# Side-Chain Chemistry at the Interface of a Nanobody and a CS Domain Protein

The target is a CS domain-containing protein from the green alga *Ostreococcus tauri*; the sequence shown may be one domain of it. The binder is a nanobody, a single antibody domain that makes most of its contacts through loops called CDRs. Every structure and every change in binding described here was computed by a model judging predicted interfaces; none was measured.

Target sequence: MDYSRFDAIELSSEDEEEEEEKRLICERRAAHDAVRRAMESRKRGDAREEIFGLGAGHHGEDVVSLREYAWEDGEREVRVCVELPEEDMSIISSGFRSHSLNVELCGTRRYRFAVAELSMEIRPNQSECFIDEYGRRLVCKIVKFGKCPWSVLACT

Starting binder sequence: QVQLVESGGGVVQTGDSLMLSCTVSGHTLSKASVGWFRQTPRKQREFVAAIDNKADWEIYGNSVKGRFTVSRDNAKNMVYLRMNSLKPEDTAVYFCAVLERYGGSLNSAENYDYWGQGTQVTVSS

Predicted starting complex, target first:
């Protein structure tokens, strides 16, 4: 039970109506985006590679999947924070697509942080990632295509 | 089984500082994120600040950024919210909460699994 029930005061009713309208619009957009993504996936089957955590399941090379993250849902961007297991790591490559990201890093070992299906569409060319000034965290700044709130970072 | 108890609230003047504490029992903070939220009678619950489960990433709501600082002491299973340069607009009941569920955003109250009862902060003009 949360305490949001204690604020059923009429004074906030206009804000609640406006917020619900925005939520409904965002839900509709999310549904349309999901249908579009499914249609594109069916039309081309070549994106059948990486499920979440796939890098960690590879047996050949020493690529360790970084699976834990914290994130913040902003109005225009999402920020993701991944603790790095080593000091002095470097980003080898990073790629953003309309619904995904993949970051490869190196230290004494190879690491990967990837999200195969982000909650909603993003602007890849405006998104970026970097290792913070203390060398302890990978930070991904993901620019949203729209301004809808995300309930999760990744689709299941 | 998990219990959160906030303390340190009270009545202060505009411009004062105050520090809230949240004592967590029944959970190990090193594996959880902790957030602070506040509620007024007129407005929806507002995100104030959060600190991730690894203790090094802090995020703040826009209205408190630069004035409030969140921190934690995993050995004592406590989280703190230091509030500087308080304004009348900061008057609210402040809640700490624990996010155990992996994958939830730190700044959405609906993602938090356990909540304290809250402590009142009142900032006079």
């Amino acid at each position: 039970m949360d305490y949001s029930r204690f604020d059923a005061i009429e004074l906030s009713s206009e804000d609640e109506e406006e917020e619900e309208e925005k939520r409904l619009i965002c839900e509709r957009r999310a549904a349309h985006d999901a249908v579009r993504r499914a249609m594109e996936s069916r039309k081309r089957g070549d994106a059948r590679e990486e499920i979440f955590g796939l890098g960690a399941g590879h047996h050949g090379e020493d690529v360790v999947s970084l699976r834990e993250y914290a994130w913040e849902d902003g109005e225009r961007e999402v920020r993701v924070c991944v603790e790095l297991p080593e000091e002095d790591m470097s980003i080898i490559s990073s790629g953003f697509r309309s619904h995904s990201l993949n970051v490869e890093l190196c230290g004494t070992r190879r690491y990967r942080f990837a999200v195969a299906e982000l909650s909603m569409e993003i602007r890849p060319n405006q998104s970026e990632c970097f290792i913070d000034e203390y060398g302890r965290r990978l930070v991904c700044k993901i620019v949203k295509f729209g301004k809808c709130p995300w309930s999760v970072l990744a689709c299941t | 089984q998990v219990q959160l108890v906030e303390s340190g609230g009270g009545v202060v003047q505009t411009g004062d500082s105050l520090m809230l504490s949240c004592t967590v029992s029944g959970h190990t903070l090193s594996k959880a994120s902790v957030g602070w939220f506040r509620q007024t009678p007129r407005k929806q619950r507002e995100f104030v600040a959060a600190i991730d489960n690894k203790a090094d990433w802090e995020i703040y709501g826009n209205s408190v950024k630069g004035r409030f600082t969140v921190s934690r002491d995993n050995a004592k299973n406590m989280v703190y919210l230091r509030m500087n340069s308080l304004k009348p607009e900061d008057t609210a009941v402040y809640f700490c909460a624990v996010l155990e569920r992996y994958g939830g955003s730190l700044n959405s109250a609906e993602n938090y699994d356990y909540w304290g009862q809250g402590t009142q902060v009142t900032v006079s003009s």

Residues are numbered sequentially along each chain, so the binder's numbers do not follow an antibody scheme.

## The site

The target's surface is mixed. Ala70, Trp71 and Cys81 offer nonpolar area on strands. Around them lie acidic residues, Glu68, Glu72, Asp73 and Glu83, and basic ones, Arg79, Arg136 and Arg137.

Two binder loops cover this site. In CDR2, Trp57 lay across Ala70, Trp71, Arg79, Cys81 and Arg137, Asp52 touched Ala70, and Ile59 rested on Glu72. Lys54 formed a salt bridge with Glu68, and Asp56 formed one with Arg136. In CDR3, Tyr102 reached Glu68 and Tyr69, Gly103 and Gly104 hydrogen-bonded to Trp71 through their backbones, and Ser105, Leu106 and Asn107 continued along Trp71, Ala70, Glu72 and Asp73. Each variant below was compared with the working design, the best binder so far.

## 1. N107S

Variant N107S had a predicted target affinity far lower than that of the starting design, which remained the working design. Asn107, in CDR3, had packed against the target's Glu72 and Asp73, and its side chain had hydrogen-bonded to the backbone of Asp73. With serine there, the model could not settle on a reliable placement of the binder. Serine is polar too, but shorter, so it probably offered less surface to these two residues.

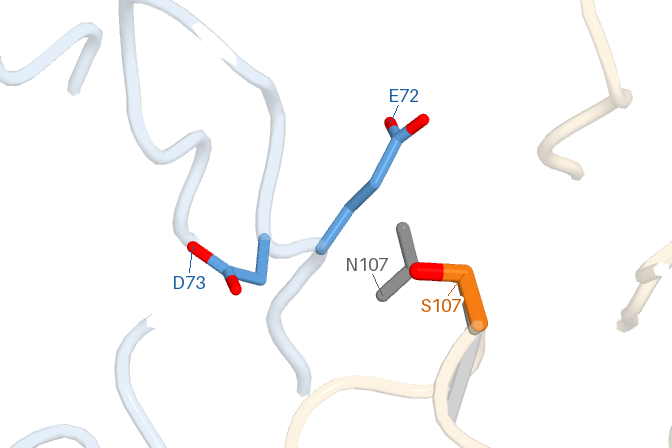
N107S in orange over the gray asparagine, laid onto the earlier design's pose, with target residues Glu72 and Asp73 in blue. The close-ups each come from a single predicted structure, whose polar contacts are dashed; some don't hold up in repeat predictions, and the text doesn't count them.

## 2. W57D + L106A

After W57D + L106A, the affinity for the target was predicted to be far lower, and the working design was kept. Trp57 had covered five target residues from CDR2, while Leu106 in CDR3 had packed on Ala70 and paired backbone to backbone with Trp71. Neither new residue could be placed with confidence. Aspartate is small and charged, a poor substitute for a broad aromatic surface over Ala70 and Trp71, though the pair does not show how much each swap cost.

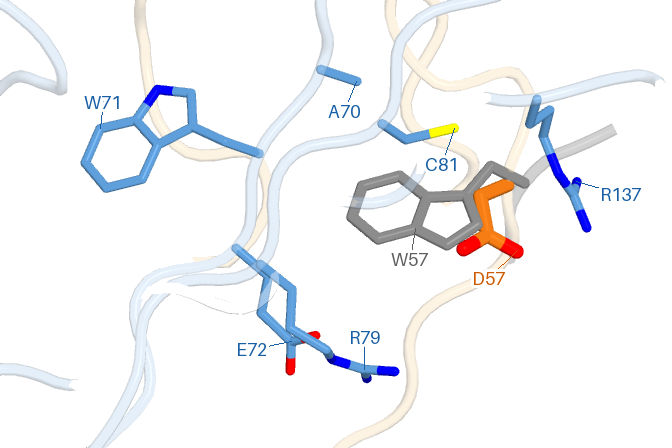
W57D, laid onto the earlier design's pose, with target residues Ala70, Trp71, Glu72, Arg79, Cys81 and Arg137.

## 3. G103W + S105Y

For the G103W + S105Y variant, the predicted strength of binding shrank greatly, so the working design did not change. Both positions are in CDR3 and both had met the target's Trp71, Gly103 through a backbone hydrogen bond and Ser105 by packing. No dependable arrangement emerged for the new pair. Two large aromatic side chains in place of two very small ones may simply have been too bulky for this stretch, but the swaps were not tested apart.

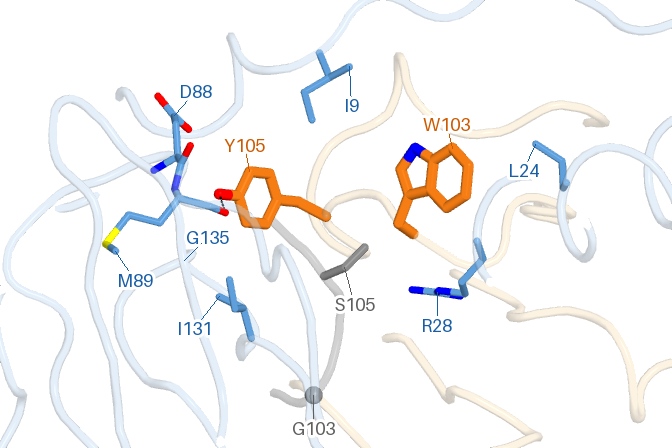
G103W + S105Y as modeled, with target residues Ile9, Leu24, Arg28, Asp88, Met89, Ile131 and Gly135.

## 4. A55L

When A55L was introduced into the working design, binding to the target was predicted to improve, and the variant became the new working design. Ala55, in CDR2, had made no steady contact. Leu55 packed on the target's Ala70, Cys81 and Glu83, and its backbone hydrogen-bonded to Arg137. The binder shifted slightly in the model, and Trp57 lost its packing on Arg137. The likely gain was nonpolar surface set against Ala70 and Cys81, where alanine had been too short to contribute.

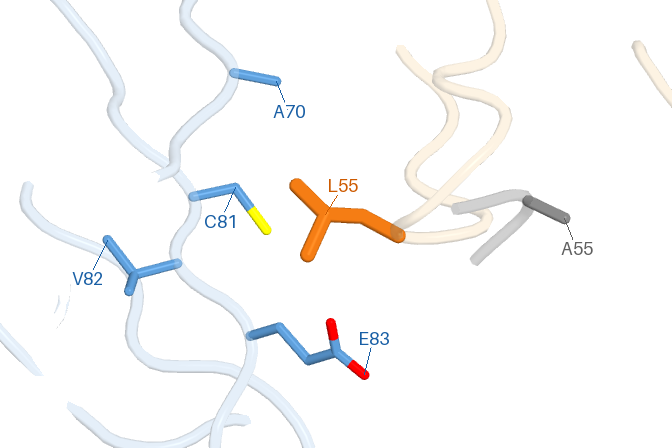
A55L, with the old binder laid onto the new pose, and target residues Ala70, Cys81, Val82 and Glu83.

## 5. Y102E + G104I

When Y102E + G104I was modeled, the complex with the target was predicted to be strongly destabilized, and the working design, now carrying Leu55, stood. In CDR3, the Tyr102 side chain had hydrogen-bonded to the backbone of Arg67 and packed on Glu68 and Tyr69. Gly104 had made only slight contact with Trp71. Neither replacement found a trustworthy position. Glutamate would bring a negative charge close to the target's own Glu68, a plausible source of repulsion, but the contribution of isoleucine cannot be separated from it.

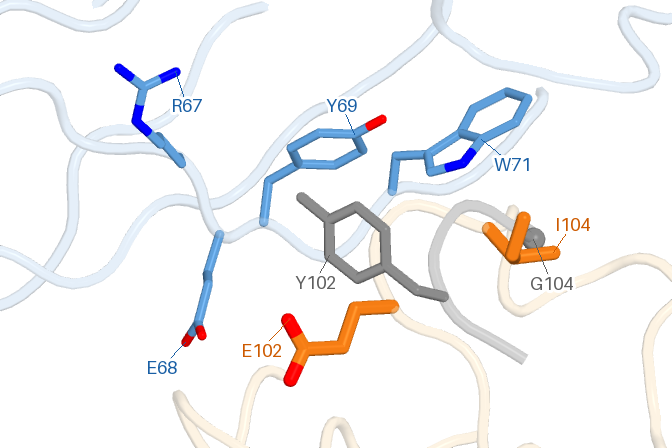
Y102E + G104I, laid onto the earlier design's pose, with target residues Arg67, Glu68, Tyr69 and Trp71.

## 6. N107L

Following N107L, the binder was predicted to bind the target far less tightly, and the swap was not carried forward. Asn107 still packed on Glu72 and Asp73 in the working design, with its side chain hydrogen-bonded to the backbone of Asp73. The model gave no firm position for Leu107. Leucine is similar in size to asparagine but cannot form that hydrogen bond, and a nonpolar side chain is a doubtful partner for two acidic residues.

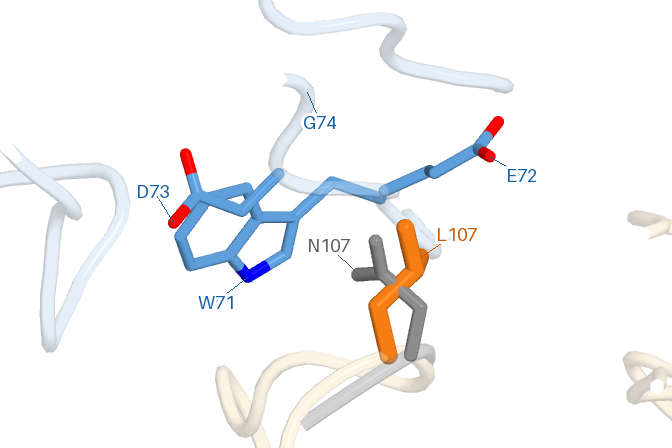
N107L, laid onto the earlier design's pose, with target residues Trp71, Glu72, Asp73 and Gly74.

## 7. L55Y

Variant L55Y had a predicted target affinity far below that of the working design, which was retained. Leu55 had been resting on Ala70, Cys81 and Glu83, with its backbone bonded to Arg137. Once tyrosine replaced it, the predicted interface was no longer reliable. Tyrosine is larger and carries a polar hydroxyl, so it may have suited this small nonpolar patch less well than leucine did.

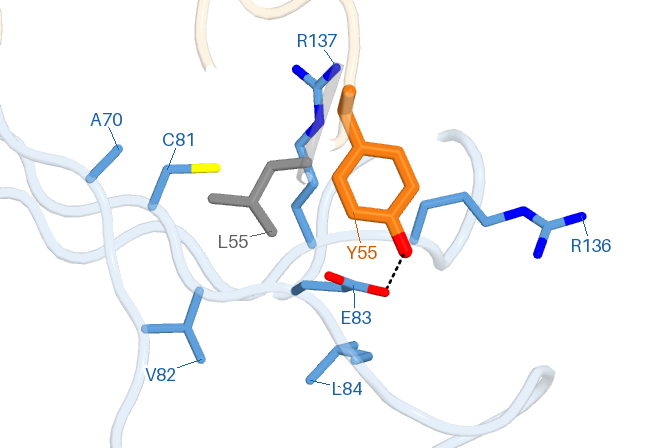
L55Y, with target residues Ala70, Cys81, Val82, Glu83, Leu84, Arg136 and Arg137.

## 8. L106Y

After L106Y, the affinity for the target was predicted to be far lower, and the working design stayed in place. Leu106 had packed on Ala70 while its backbone paired with that of Trp71. The model could not say with any assurance where Tyr106 would sit. The added size and polarity of tyrosine may have been hard to accommodate beside Ala70, though without a dependable structure this remains a guess.

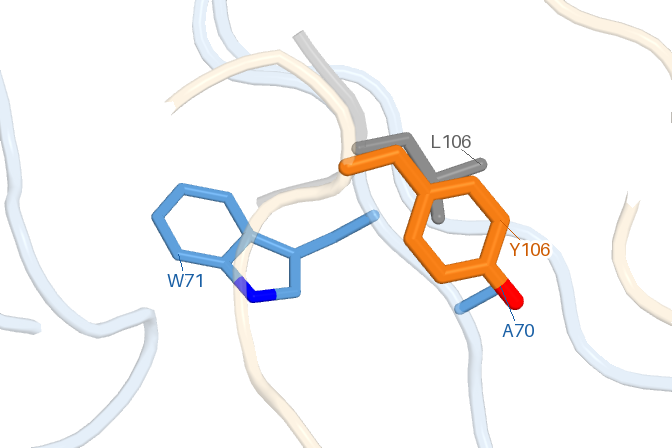
L106Y, with target residues Ala70 and Trp71.

## 9. D52W + K54R

For the D52W + K54R variant, the predicted strength of binding grew by a large margin, and both swaps entered the working design. Asp52, in CDR2, had touched only Ala70; Trp52 spread over Glu68, Tyr69, Ala70, Cys81 and Glu83. Lys54 had formed a salt bridge with Glu68 alone, whereas Arg54 formed salt bridges with both Glu68 and Glu83 and packed on both. The binder shifted: Leu55 gained Arg136 but gave up Cys81, and Tyr102 lost its packing on Glu68. Wider aromatic contact and a second charge pairing both plausibly helped, and this variant cannot divide the credit between them.

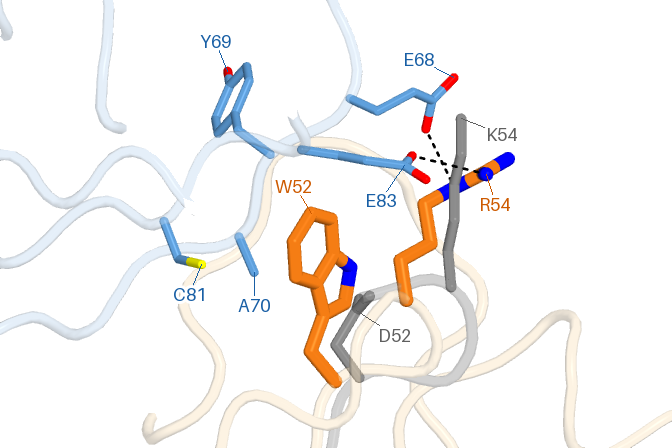
D52W + K54R, with target residues Glu68, Tyr69, Ala70, Cys81 and Glu83.

## 10. N107S

When N107S was introduced into this improved working design, binding to the target was predicted to decline sharply, and asparagine was kept. This time serine could be placed. It retained the side-chain hydrogen bond to the backbone of Asp73 but lost the packing on Glu72 and Asp73. Farther away, Trp52 came off Glu83 and Leu55 came off Arg136. The hydrogen bond alone was evidently not enough in the model, and the smaller side chain probably left part of the surface uncovered.

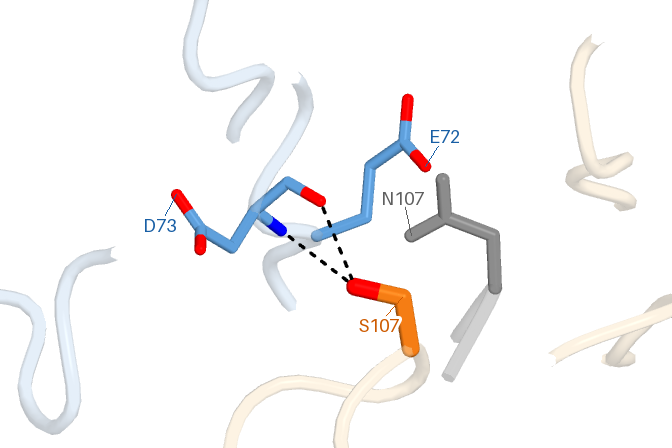
N107S in the later working design, with target residues Glu72 and Asp73.

## 11. R54I

When R54I was modeled, the complex with the target was predicted to be destabilized, a plain loss rather than a large one, and Arg54 was retained. Arg54 had packed on Glu68 and Glu83 and formed salt bridges with both. Ile54 still packed on the same two residues but carried no charge. Since the packing partners were unchanged, the missing salt bridges are the likeliest reason for the loss.

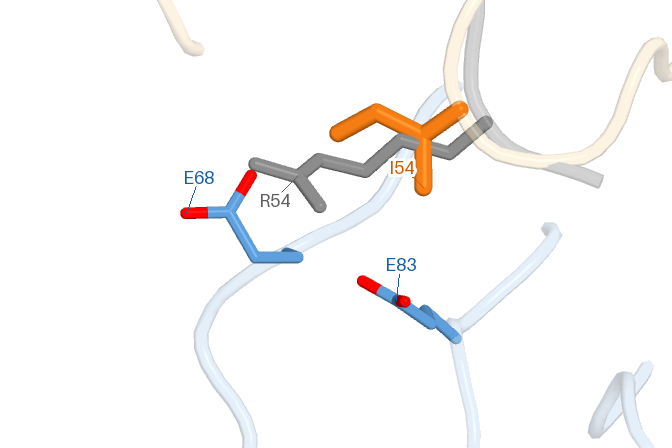
R54I, with target residues Glu68 and Glu83.

## 12. W57Y

Following W57Y, the binder was predicted to bind the target far less tightly, so the working design kept its tryptophan. Trp57 had packed on Ala70, Trp71, Arg79, Cys81 and Arg137; Tyr57 held only Cys81 and Arg137. As the binder shifted, Leu55 lost Arg136, and Tyr102 regained packing on Glu68 but lost its hydrogen bond to the backbone of Arg67. Tyrosine is aromatic as well, so the smaller area of its ring is the probable shortcoming.

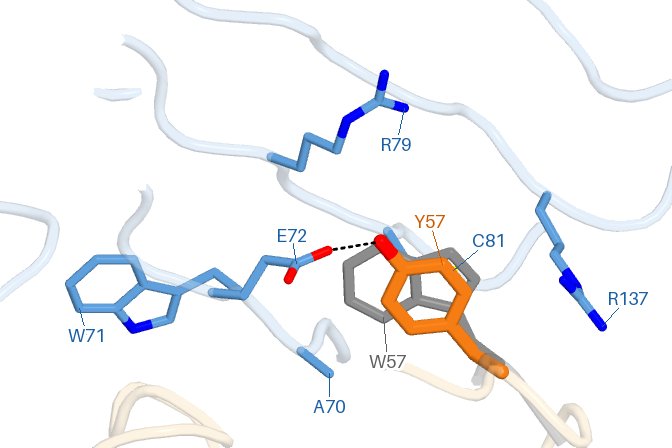
W57Y, with target residues Ala70, Trp71, Glu72, Arg79, Cys81 and Arg137.

## 13. W52I + G104W

Variant W52I + G104W had a predicted target affinity far lower than that of the working design, which was left alone. Trp52 had covered Glu68, Tyr69, Ala70, Cys81 and Glu83, while Gly104 had only grazed Trp71. The model offered no convincing position for either new residue. Isoleucine has much less surface than tryptophan, which may have mattered, but the bulky newcomer at 104 could equally have been responsible.

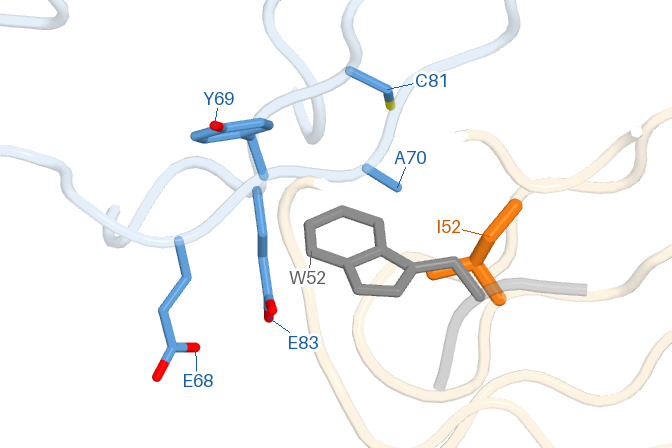
W52I, with target residues Glu68, Tyr69, Ala70, Cys81 and Glu83.

## 14. R54G + L55F

After R54G + L55F, the affinity for the target was predicted to be far lower, and neither swap was adopted. Gly54 kept only a trace of contact with Glu83 and lost both salt bridges. Phe55 still packed on Glu83, Arg136 and Arg137, but the backbone hydrogen bond to Arg137 was gone. Trp52 gained Val82, and Tyr102 exchanged its hydrogen bond to Arg67 for packing on Glu68. Losing the positive charge beside two glutamates probably hurt, though the share due to phenylalanine is unknown.

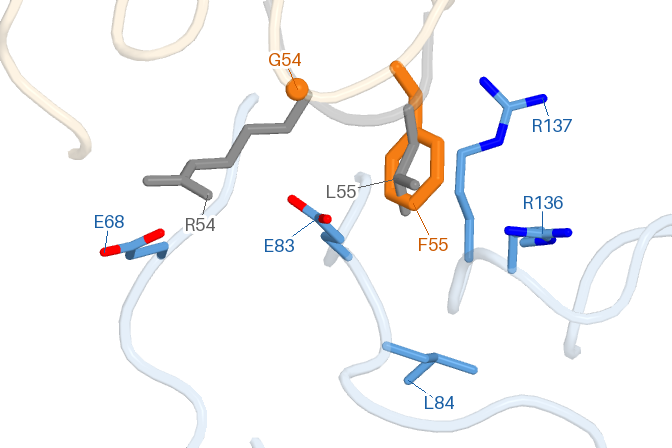
R54G + L55F, with target residues Glu68, Glu83, Leu84, Arg136 and Arg137.

## 15. W57D + I59L

For the W57D + I59L variant, the predicted strength of binding shrank greatly, and the working design persisted. Trp57 again supplied its five contacts before the change, and Ile59, also in CDR2, had packed on Glu72. Both replacements were left without a credible placement. Loss of the large aromatic surface at 57 is a reasonable suspect, while the effect of the milder change at 59 stays hidden behind it.

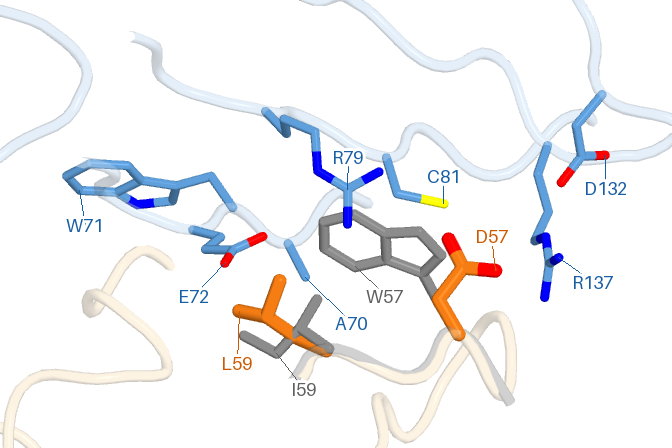
W57D + I59L, laid onto the earlier design's pose, with target residues Ala70, Trp71, Glu72, Arg79, Cys81, Asp132 and Arg137.

## 16. G104V

When G104V was introduced into the working design, binding to the target was predicted to improve, and valine was carried forward. Gly104 had scarcely met Trp71; Val104 paired with it backbone to backbone. After a small shift, Gly103 gained a backbone pairing with Tyr69, and Tyr102 packed on Glu68. In exchange, Trp52 lost Glu83, Leu55 lost Arg136, and Tyr102 lost its hydrogen bond to the backbone of Arg67. The added backbone pairing may account for the gain, but with losses on the other side, the contacts do not fully explain it.

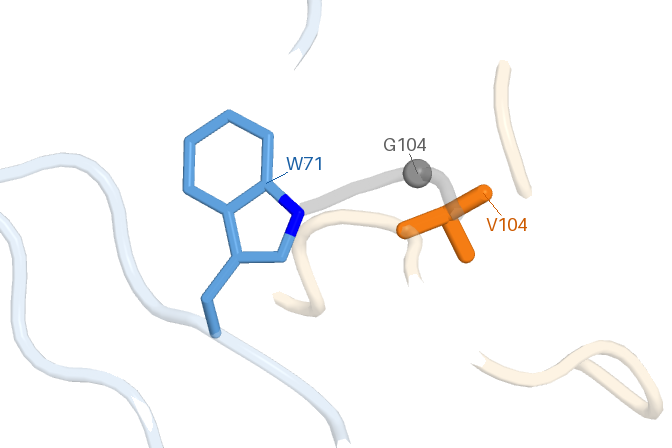
G104V, with target residue Trp71.

## The final design

The last variant was the best overall. It differs from the starting binder by D52W + K54R + A55L + G104V, and its predicted affinity is far higher.

Final binder sequence: QVQLVESGGGVVQTGDSLMLSCTVSGHTLSKASVGWFRQTPRKQREFVAAIWNRLDWEIYGNSVKGRFTVSRDNAKNMVYLRMNSLKPEDTAVYFCAVLERYGVSLNSAENYDYWGQGTQVTVSS

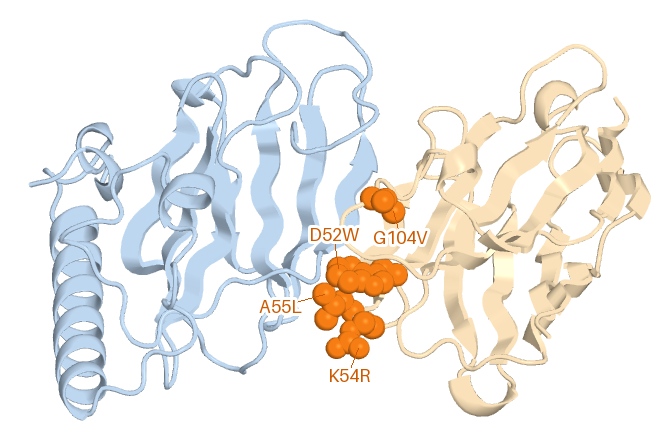
The whole final complex, target pale blue and binder pale orange, with the side chains that differ from the start, at 52, 54, 55 and 104, as orange spheres.

## What this target wants from a binder

The predictions favor a large aromatic residue at binder position 57, over Ala70, Trp71, Arg79, Cys81 and Arg137. Tyrosine alone was too little there, and aspartate failed in both pairs that included it. Tryptophan also looks favorable at 52, across Glu68, Tyr69, Ala70 and Cys81, although it arrived together with Arg54 and was challenged only in a pair.

Position 54 calls for a positive charge facing Glu68 and Glu83. Removing it while keeping the packing weakened predicted binding, so neutral residues are best avoided there. Position 55 favors leucine: alanine was too short and tyrosine fared badly, while phenylalanine was tried only alongside the loss of Arg54.

In CDR3, asparagine at 107 suits Glu72 and Asp73 by combining packing with a hydrogen bond; serine and leucine each fell well short. Leucine at 106 is favored over tyrosine beside Ala70, with alanine tested only in company. Valine at 104 improved on glycine, but the isoleucine and tryptophan results there came from pairs and settle little. The same caution applies to keeping Tyr102, Gly103, Ser105 and Ile59, whose replacements were never isolated.

Overall, the predictions favor broad nonpolar surface over the center of the site, positive charge toward Glu68 and Glu83, and a polar side chain of sufficient length near Asp73. They advise against shrinking the central aromatic residue or adding bulk at 55 and 106. One question remains untested: the binder's Lys65 sits close to the target's Arg79, a pairing of like charges that no variant altered.